A glutamate in the short loop between a strand and a helix is the landmark of this site, with another helix, the chain's N-terminus and a polar, acid-rich stretch nearby. The target is an acylphosphatase from leotiomyceta, and the binder is a nanobody. The structures here are all models, so read every effect on binding as a prediction, not a measurement.

Target sequence: MALTRVRFRVHGTVQGVSFRAFTQKRATEYGVTGWVQNSPDGRVSPPSSMDNIDQASDTEQVEGEIQGEPDLVQKLLKDVDKGPRHAHVVKLEKSDIETQEDEQSFEIRR

Starting nanobody: QVQLVETGGGLVQPGGSLRLSCTASGFDSDVPLMTWYRQAPGKQRELVAVINPLVDYINYTDSVRGRFTISRDNTKNMVYLQMNSLKPEDTAVYYCNVGRGSSWGQGTQVTVSS

Predicted complex (target, then binder):
Amino acid sequence: MALTRVRFRVHGTVQGVSFRAFTQKRATEYGVTGWVQNSPDGRVSPPSSMDNIDQASDTEQVEGEIQGEPDLVQKLLKDVDKGPRHAHVVKLEKSDIETQEDEQSFEIRR
Amino acid sequence: QVQLVETGGGLVQPGGSLRLSCTASGFDSDVPLMTWYRQAPGKQRELVAVINPLVDYINYTDSVRGRFTISRDNTKNMVYLQMNSLKPEDTAVYYCNVGRGSSWGQGTQVTVSS
Repeated sequence: MALTRVRFRVHGTVQGVSFRAFTQKRATEYGVTGWVQNSPDGRVSPPSSMDNIDQASDTEQVEGEIQGEPDLVQKLLKDVDKGPRHAHVVKLEKSDIETQEDEQSFEIRR
Repeated sequence: QVQLVETGGGLVQPGGSLRLSCTASGFDSDVPLMTWYRQAPGKQRELVAVINPLVDYINYTDSVRGRFTISRDNTKNMVYLQMNSLKPEDTAVYYCNVGRGSSWGQGTQVTVSS
């Protein structure tokens, strides 16, 4: 049985909703390793003059890499596609990538 | 500090059975994943079986499915690998692990030969 590694990116209302902590918790429970972070989006500042605090958009991104047994990786990807409470996932992109040796944990990156 | 002790290996004839045991200690982790690996001479270490009772998950590599059974005794922090219908290709040093730890025990040698 070979491990698999997947690069993923979710789009939607996915920042500021504990998405990274949700992902890390589920990954740790499954024994899946990798990392997750809020994607740099090139945004310089919020549109404060237009006040979008209630106008969540699908331009936010969370990205990461997931490694483990294929069934468990897919289980985590289903959790990520659903998202935690208060998240709104619009799109999940994923691609298979080369595995890394001796990865021991799932980490949150900034 | 994780300590891993594998026992139960030996020399058996094809078609025979062995039961491997693994004691894991020194970890302070909520990670319930435990695994068996094996390494044959000249080959890379490969995953054989995995058990994660937290999510009701057990899986095996295809070459052992139906012949090997992984089980766990949570009260004793022990993991077992029951190996039936052994074949010469199962000859290897067998290792257990907790989660994805990078520390390994000495392993236990399984040799299947007529």

Numbering runs sequentially along each chain, with no antibody scheme, and the landmark is target Glu69. Each mutant is built on and compared with the template, meaning the best design so far.

## Mutant 1: positions 52, 57 and 100

With leucine in place of Asn52, glutamate in place of Tyr57 and tryptophan in place of Arg100, predicted affinity is far lower than the template's. The old residues anchor CDR2 and CDR3: Asn52 hydrogen-bonds to the target's backbone at Glu29 and Tyr30, Tyr57 rests on target Asp71 and Leu72, and Arg100 forms a salt bridge with target Glu69. The mutant has no reliable pose, and the blame can't be divided from this result.

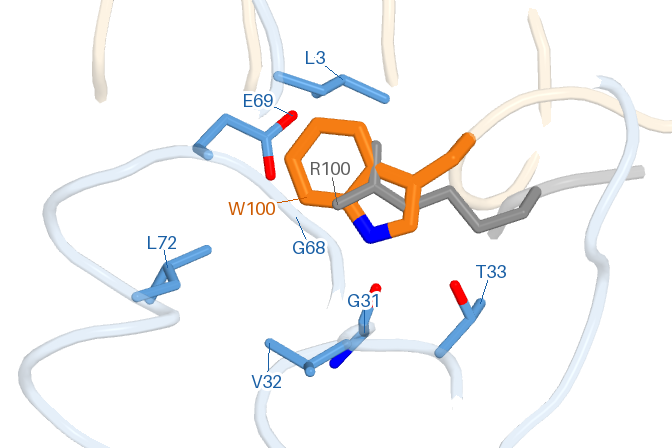
Tryptophan in place of Arg100, overlaid on the template's pose near Gly31, Thr33 and Glu69, with the old side chain gray, the new one orange and target residues blue. Here and below, any dashes link polar atoms that lie close in one sampled model; the text follows the consensus of the predictions, so the two can differ.

## Mutant 2: position 59

Given valine in place of Asn59, the mutant is expected to fall far short of the template. This CDR2 asparagine lies against target Met1, and with valine no convincing complex forms. A greasy side chain might seem a natural partner for methionine, but the position may need a polar amide, with the target's acidic residues so close.

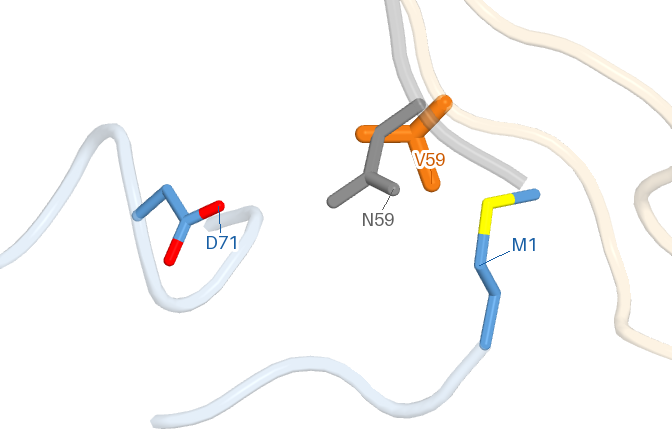
Valine in place of Asn59, with target Met1 and Asp71.

## Mutant 3: position 100

The predicted affinity conferred by glycine in place of Arg100 trails the template's badly. Besides pairing with Glu69, the arginine hydrogen-bonds to the backbone of target Gly31 and leans on target Thr33 and Gln104. Glycine has no side chain to fill that space, which probably explains why the pose becomes uncertain.

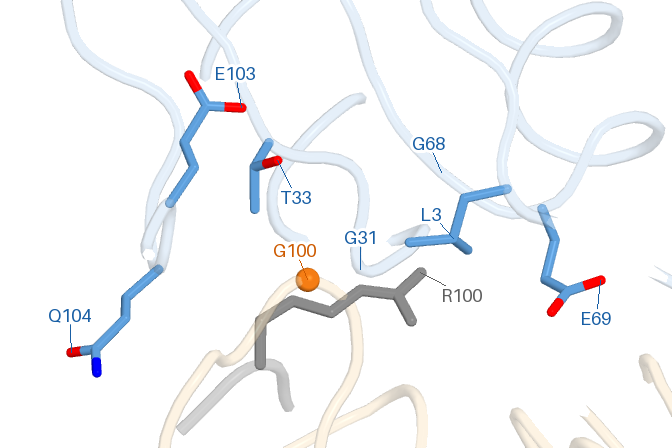
Glycine in place of Arg100, with target Gly31, Thr33, Glu69 and Gln104.

## Mutant 4: position 57

For isoleucine in place of Tyr57, modeled affinity is much lower, and the binder finds no dependable placement. Tyrosine covers target Asp71 and Leu72 at the start of a helix. Isoleucine keeps the hydrophobicity, but I suspect this half-polar surface needs the broad ring and its hydroxyl.

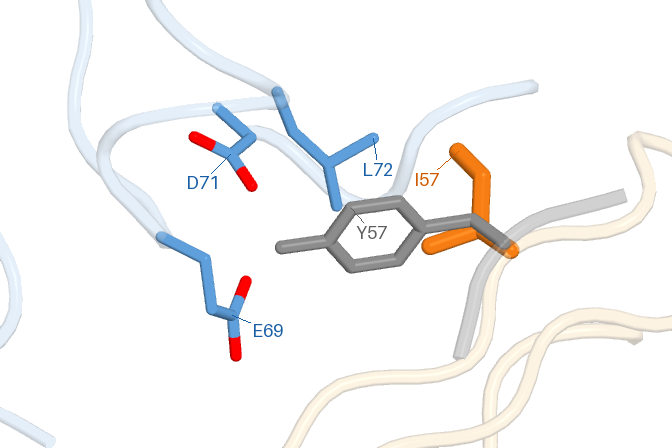
Isoleucine in place of Tyr57, overlaid on the template's pose by target Glu69, Asp71 and Leu72.

## Mutant 5: position 52

With leucine in place of Asn52 alone, expect binding to fall well below the template's. Leucine cannot make the hydrogen bonds to the backbone of target Glu29 and Tyr30, and no trustworthy pose remains. Polarity and shape change together here, so the trouble could be that leucine is too bulky for the gap.

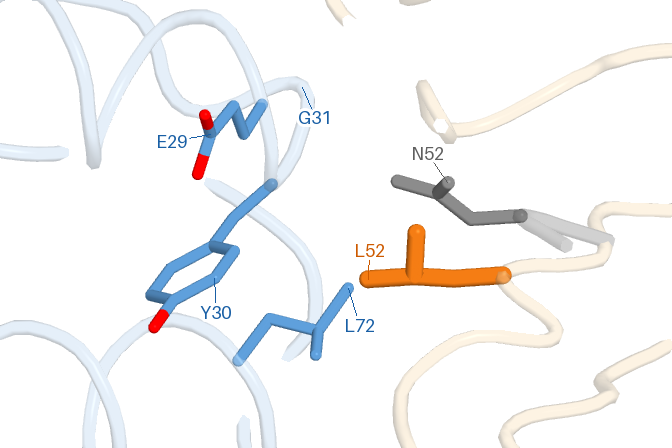
Leucine in place of Asn52, with target Glu29, Tyr30, Gly31 and Leu72.

## Mutant 6: position 54

The computed affinity from tyrosine in place of Leu54 trails the template's. Leucine, in CDR2, sits against target Glu29, whereas tyrosine keeps no lasting contact. Binder Ser102 also loses its hydrogen bond to target Gln104, suggesting that the disturbance reaches CDR3.

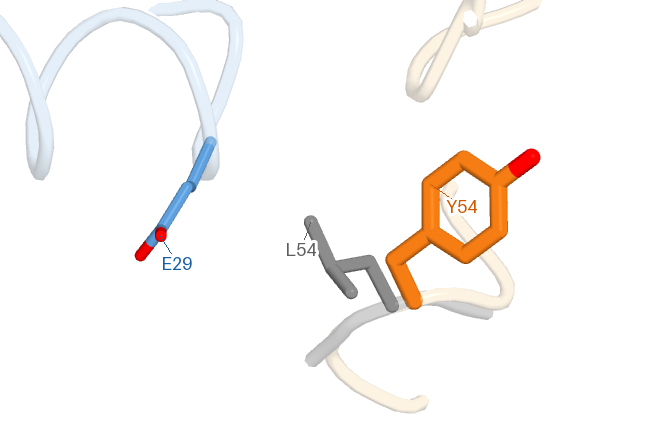
Tyrosine in place of Leu54, with target Glu29.

## Mutant 7: position 57

Aspartate in place of Tyr57 gives far lower predicted affinity, with no credible pose. It removes the ring that covers target Leu72 and puts a negative charge near target Asp71 and Glu69. Repulsion may contribute, but uncharged isoleucine also fares badly, so the missing tyrosine is the likelier common cause.

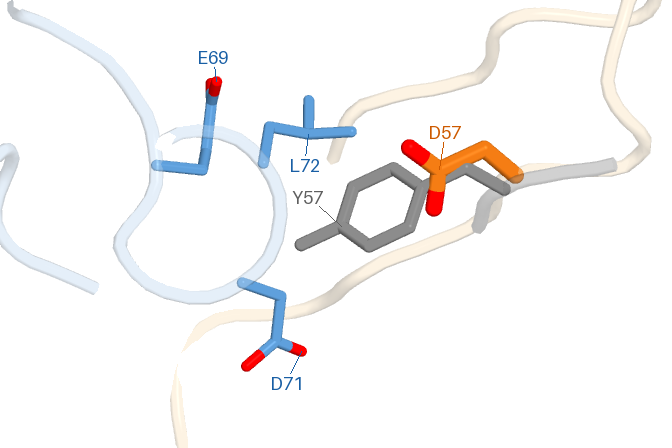
Aspartate in place of Tyr57, overlaid on the template's pose by target Glu69, Asp71 and Leu72.

## Mutant 8: position 54

Given methionine in place of Leu54, the mutant is expected to bind less well than the template. As with tyrosine, the contact with target Glu29 disappears, as does the bond from binder Ser102 to target Gln104. In this pose, leucine's compact shape seems to matter more than hydrophobicity alone.

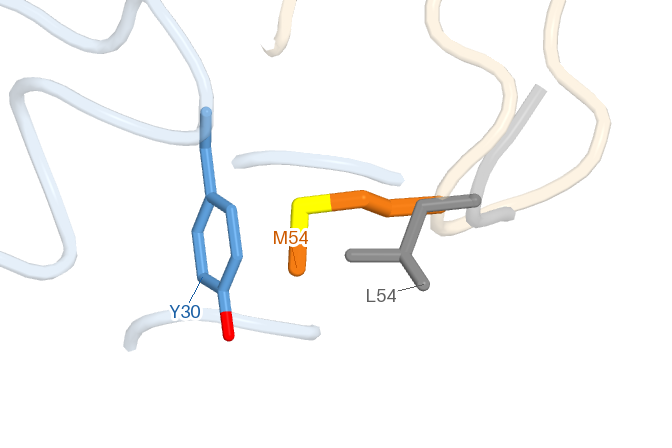
Methionine in place of Leu54, with target Tyr30 and the old binder overlaid on the new pose.

## Mutant 9: position 100

The affinity predicted for glutamate in place of Arg100 lags far behind the template's, and the model cannot settle on a pose. Reversing the charge turns the salt bridge with target Glu69 into a likely repulsion. The shorter side chain also cannot donate arginine's hydrogen bond to target Gly31.

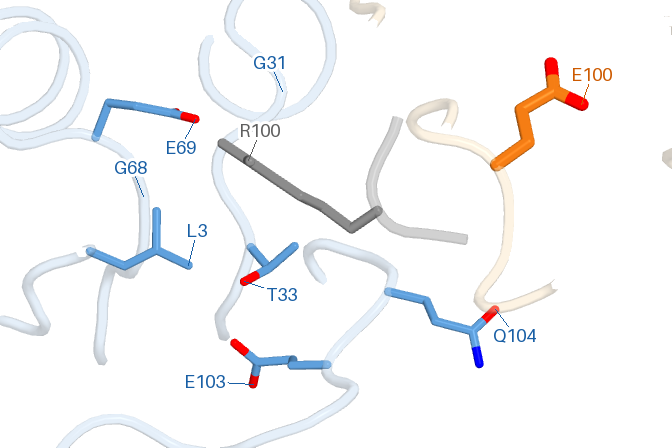
Glutamate in place of Arg100, with target Gly31, Thr33, Glu69 and Gln104.

## Mutant 10: position 32

With asparagine in place of Pro32, predicted affinity is higher, and this mutant becomes the template. The CDR1 proline only grazes target Glu29, and asparagine grazes both Thr28 and Glu29. Such faint contacts don't explain the gain. Possibly a freer backbone and a polar side chain suit the end of the target's helix.

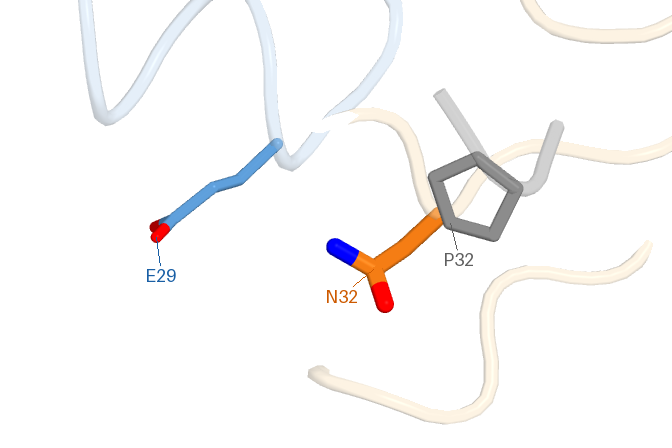
Asparagine in place of Pro32, with target Glu29.

## Mutant 11: position 54

Given lysine in place of Leu54, the mutant should fall far short of the template in predicted binding. You might expect a salt bridge with target Glu29, but none appears, and leucine's packing dwindles to a glancing touch. That seems too small a change to account for the whole drop.

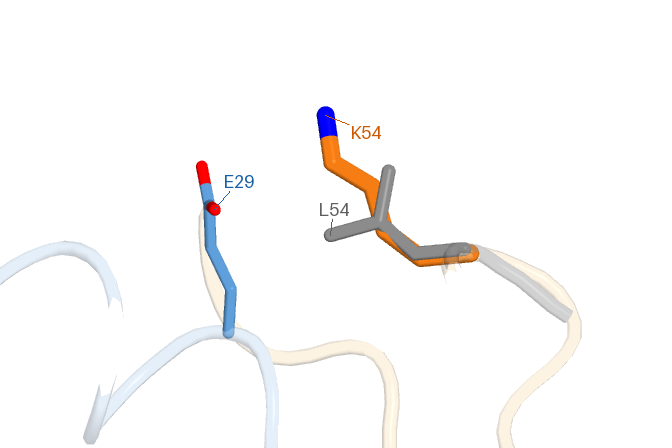
Lysine in place of Leu54, with target Glu29.

## Mutant 12: position 52

The modeled affinity conferred by valine in place of Asn52 exceeds the template's, so valine is carried forward. It gives up the hydrogen bonds to the target's backbone and nestles against target Leu72. CDR1 engages too: binder Asp30 meets target Thr28, binder Asn32 presses on target Glu29, and binder Leu33 forms a backbone-to-backbone hydrogen bond with Glu29.

So asparagine's bonds are dispensable. Set beside the leucine result, this suggests that a small side chain here lets CDR1 close in on the helix.

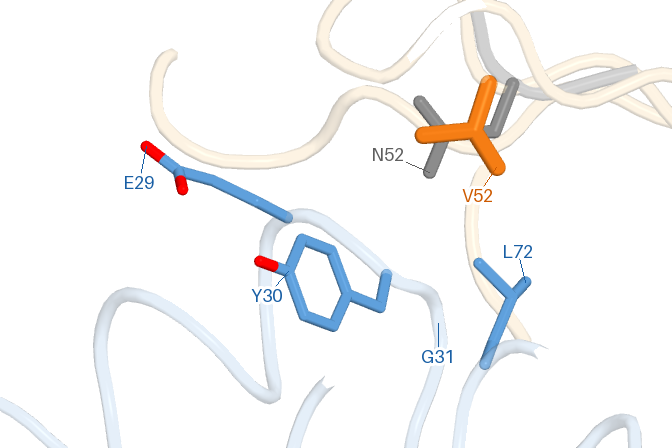
Valine in place of Asn52, with target Glu29, Tyr30, Gly31 and Leu72.

## Mutant 13: position 54

For phenylalanine in place of Leu54, computed affinity is lower than the template's. The ring keeps the contact with target Glu29 and adds target Tyr30, so the contacts don't explain the loss. Touching more of the target is no guarantee of a better fit.

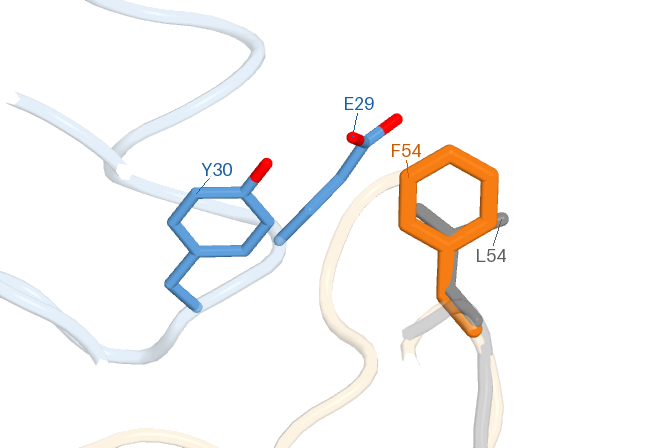
Phenylalanine in place of Leu54, with target Glu29 and Tyr30.

## Mutant 14: positions 31, 32 and 34

Given alanine in place of Val31, phenylalanine in place of Asn32 and serine in place of Met34, the mutant is expected to bind far more weakly. Position 31 loses its light touch on target Thr28, and position 34 has no stable contact either way. Phe32 still lies on target Glu29, but both it and binder Leu33 lack the template's backbone hydrogen bonds to that residue. Leu33 also leaves target Tyr30, and binder Ser102 releases target Gln104. CDR1 appears to have loosened, though no single mutation can be blamed.

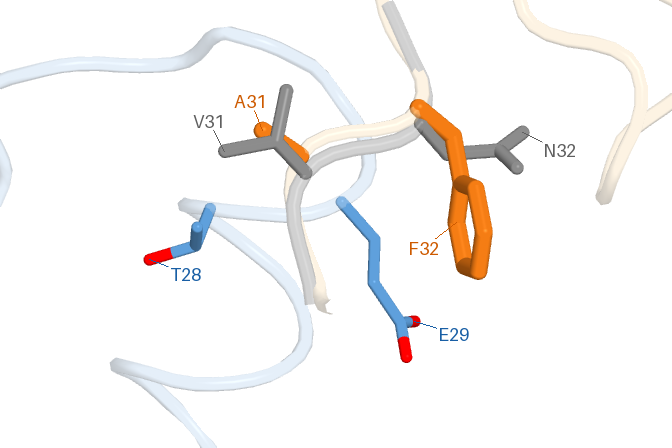
Phenylalanine in place of Asn32 and alanine in place of Val31, with target Thr28 and Glu29.

## Mutant 15: positions 32, 54 and 55

The predicted affinity from lysine in place of Asn32, tyrosine in place of Leu54 and tyrosine in place of Val55 trails the template's by a wide margin. In the template, Asn32 and Leu54 meet target Glu29, while Val55 sits against target Tyr30 and Lys75. All the replacements are larger, so crowding could explain the lack of a reliable pose. Tyr54 is already unfavorable alone on an earlier template.

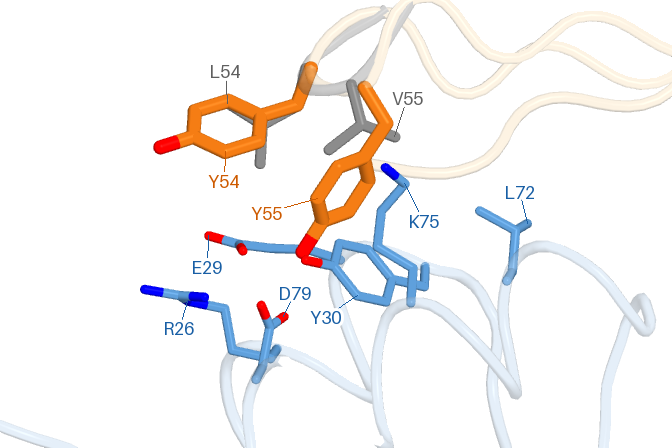
Tyrosines in place of Val55 and Leu54, overlaid on the template's pose near target Glu29, Tyr30 and Lys75.

## Mutant 16: positions 52, 57 and 100

With tyrosine in place of Val52, valine in place of Tyr57 and tyrosine in place of Arg100, modeled affinity is far lower, and the placement is again uncertain. The mutations disturb the residues covering target Asp71 and Leu72, plus arginine's hold on target Gly31, Thr33 and Gln104. Bulk at 52 and loss of the ring at 57 both echo earlier setbacks, so this says little about tyrosine at 100.

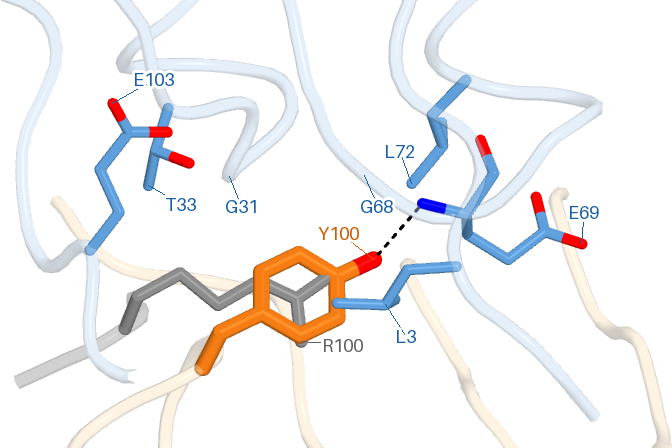
Tyrosine in place of Arg100, with target Leu3, Gly31, Thr33 and Glu69.

## Mutant 17: positions 54, 100 and 101

Given lysine in place of Leu54, phenylalanine in place of Arg100 and serine in place of Gly101, the mutant is expected to surpass the template, and all three are carried forward. The pose shifts. Phe100 trades arginine's contacts for a berth among target Leu3, Gln67, Gly68 and Thr99, and its backbone hydrogen-bonds to that of target Asp102. Ser101 brushes Asp102, where glycine had no lasting contact, and Lys54 only skims target Thr28 and Glu29.

In CDR1, Asn32 now donates hydrogen bonds to the backbone of target Thr28 and Glu29 and rests on Gly31. Binder Asp30 loses its contact with Thr28 and a salt bridge with target Lys25, but escapes the like charge of Glu29. The ring's packing is a tempting explanation, especially as Lys54 alone does poorly on an earlier template, yet the credit belongs to the combination.

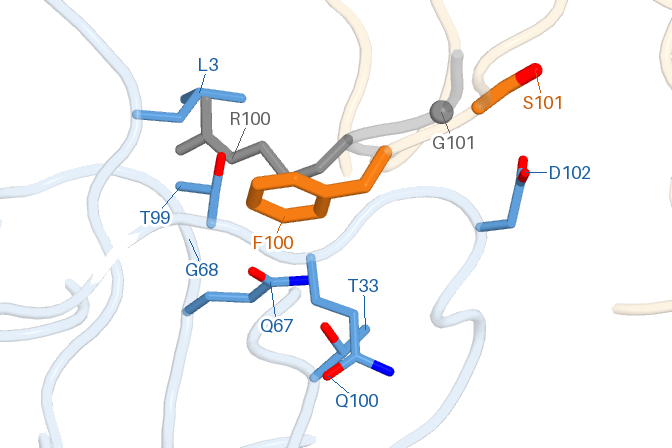
Phenylalanine in place of Arg100 and serine in place of Gly101, near target Leu3, Gln67, Thr99 and Asp102, with the old binder overlaid on the new pose.

## Mutant 18: position 102

The affinity computed for tyrosine in place of Ser102 falls far below the template's. This CDR3 serine touches target Glu101 and hydrogen-bonds to target Asp102, whereas tyrosine merely lies against Asp102 and Gln104. Binder Leu33 gains target Gly31, but binder Asn32 loses Gly31 and its bond to Thr28, and binder Leu47 leaves target Ala2. The ring probably nudges the whole binder out of register.

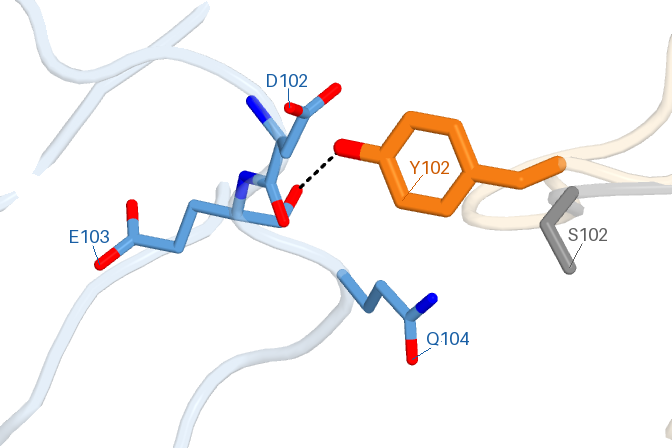
Tyrosine in place of Ser102, with target Asp102, Glu103 and Gln104 and the old binder overlaid on the new pose.

## The resulting design

Mutant 17 is the best overall, carrying Asn32, Val52, Lys54, Phe100 and Ser101. It has a confidently modeled interface and is predicted to bind far better than the starting nanobody.

Final sequence: QVQLVETGGGLVQPGGSLRLSCTASGFDSDVNLMTWYRQAPGKQRELVAVIVPKVDYINYTDSVRGRFTISRDNTKNMVYLQMNSLKPEDTAVYYCNVGFSSSWGQGTQVTVSS

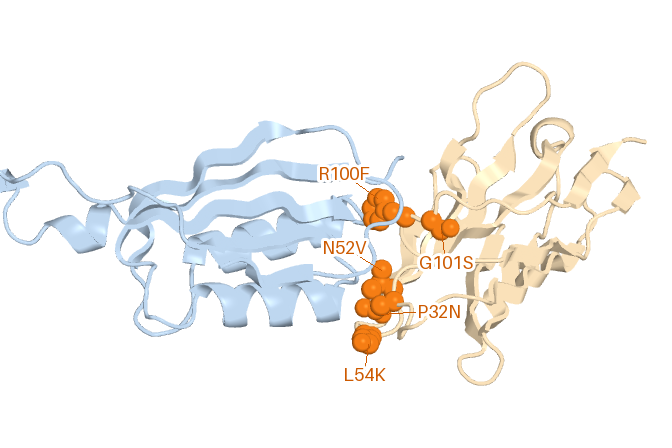
The whole final complex, with the target pale blue, the binder pale orange and the side chains that differ from the start as orange spheres.

## What this target wants

Along the target helix from Thr28 to Tyr30, the predictions favor compact side chains: binder Asn32 to hydrogen-bond with the backbone, Val52 between Tyr30 and Leu72, and Val55 against Glu29 and Tyr30. Around target Glu69 and Asp71, they favor neutral hydrogen-bonding groups. Binder Tyr57 bonds to both while covering Leu72, and Asn59 bonds to Glu69. Binder Leu47, Val50, Asn59 and Thr61 cradle target Met1.

Position 100 appears to need a substantial side chain, either arginine in the original pose or phenylalanine, alongside Lys54 and Ser101, in the shifted one. Position 102 favors a small polar residue that can bond to target Asp102.

The models argue against replacing Tyr57, and against leucine at 52, valine at 59, glycine or glutamate at 100 and tyrosine at 102. At 54, leucine is predicted to beat every single substitution tried, so treat lysine there as supported only together with the CDR3 mutations.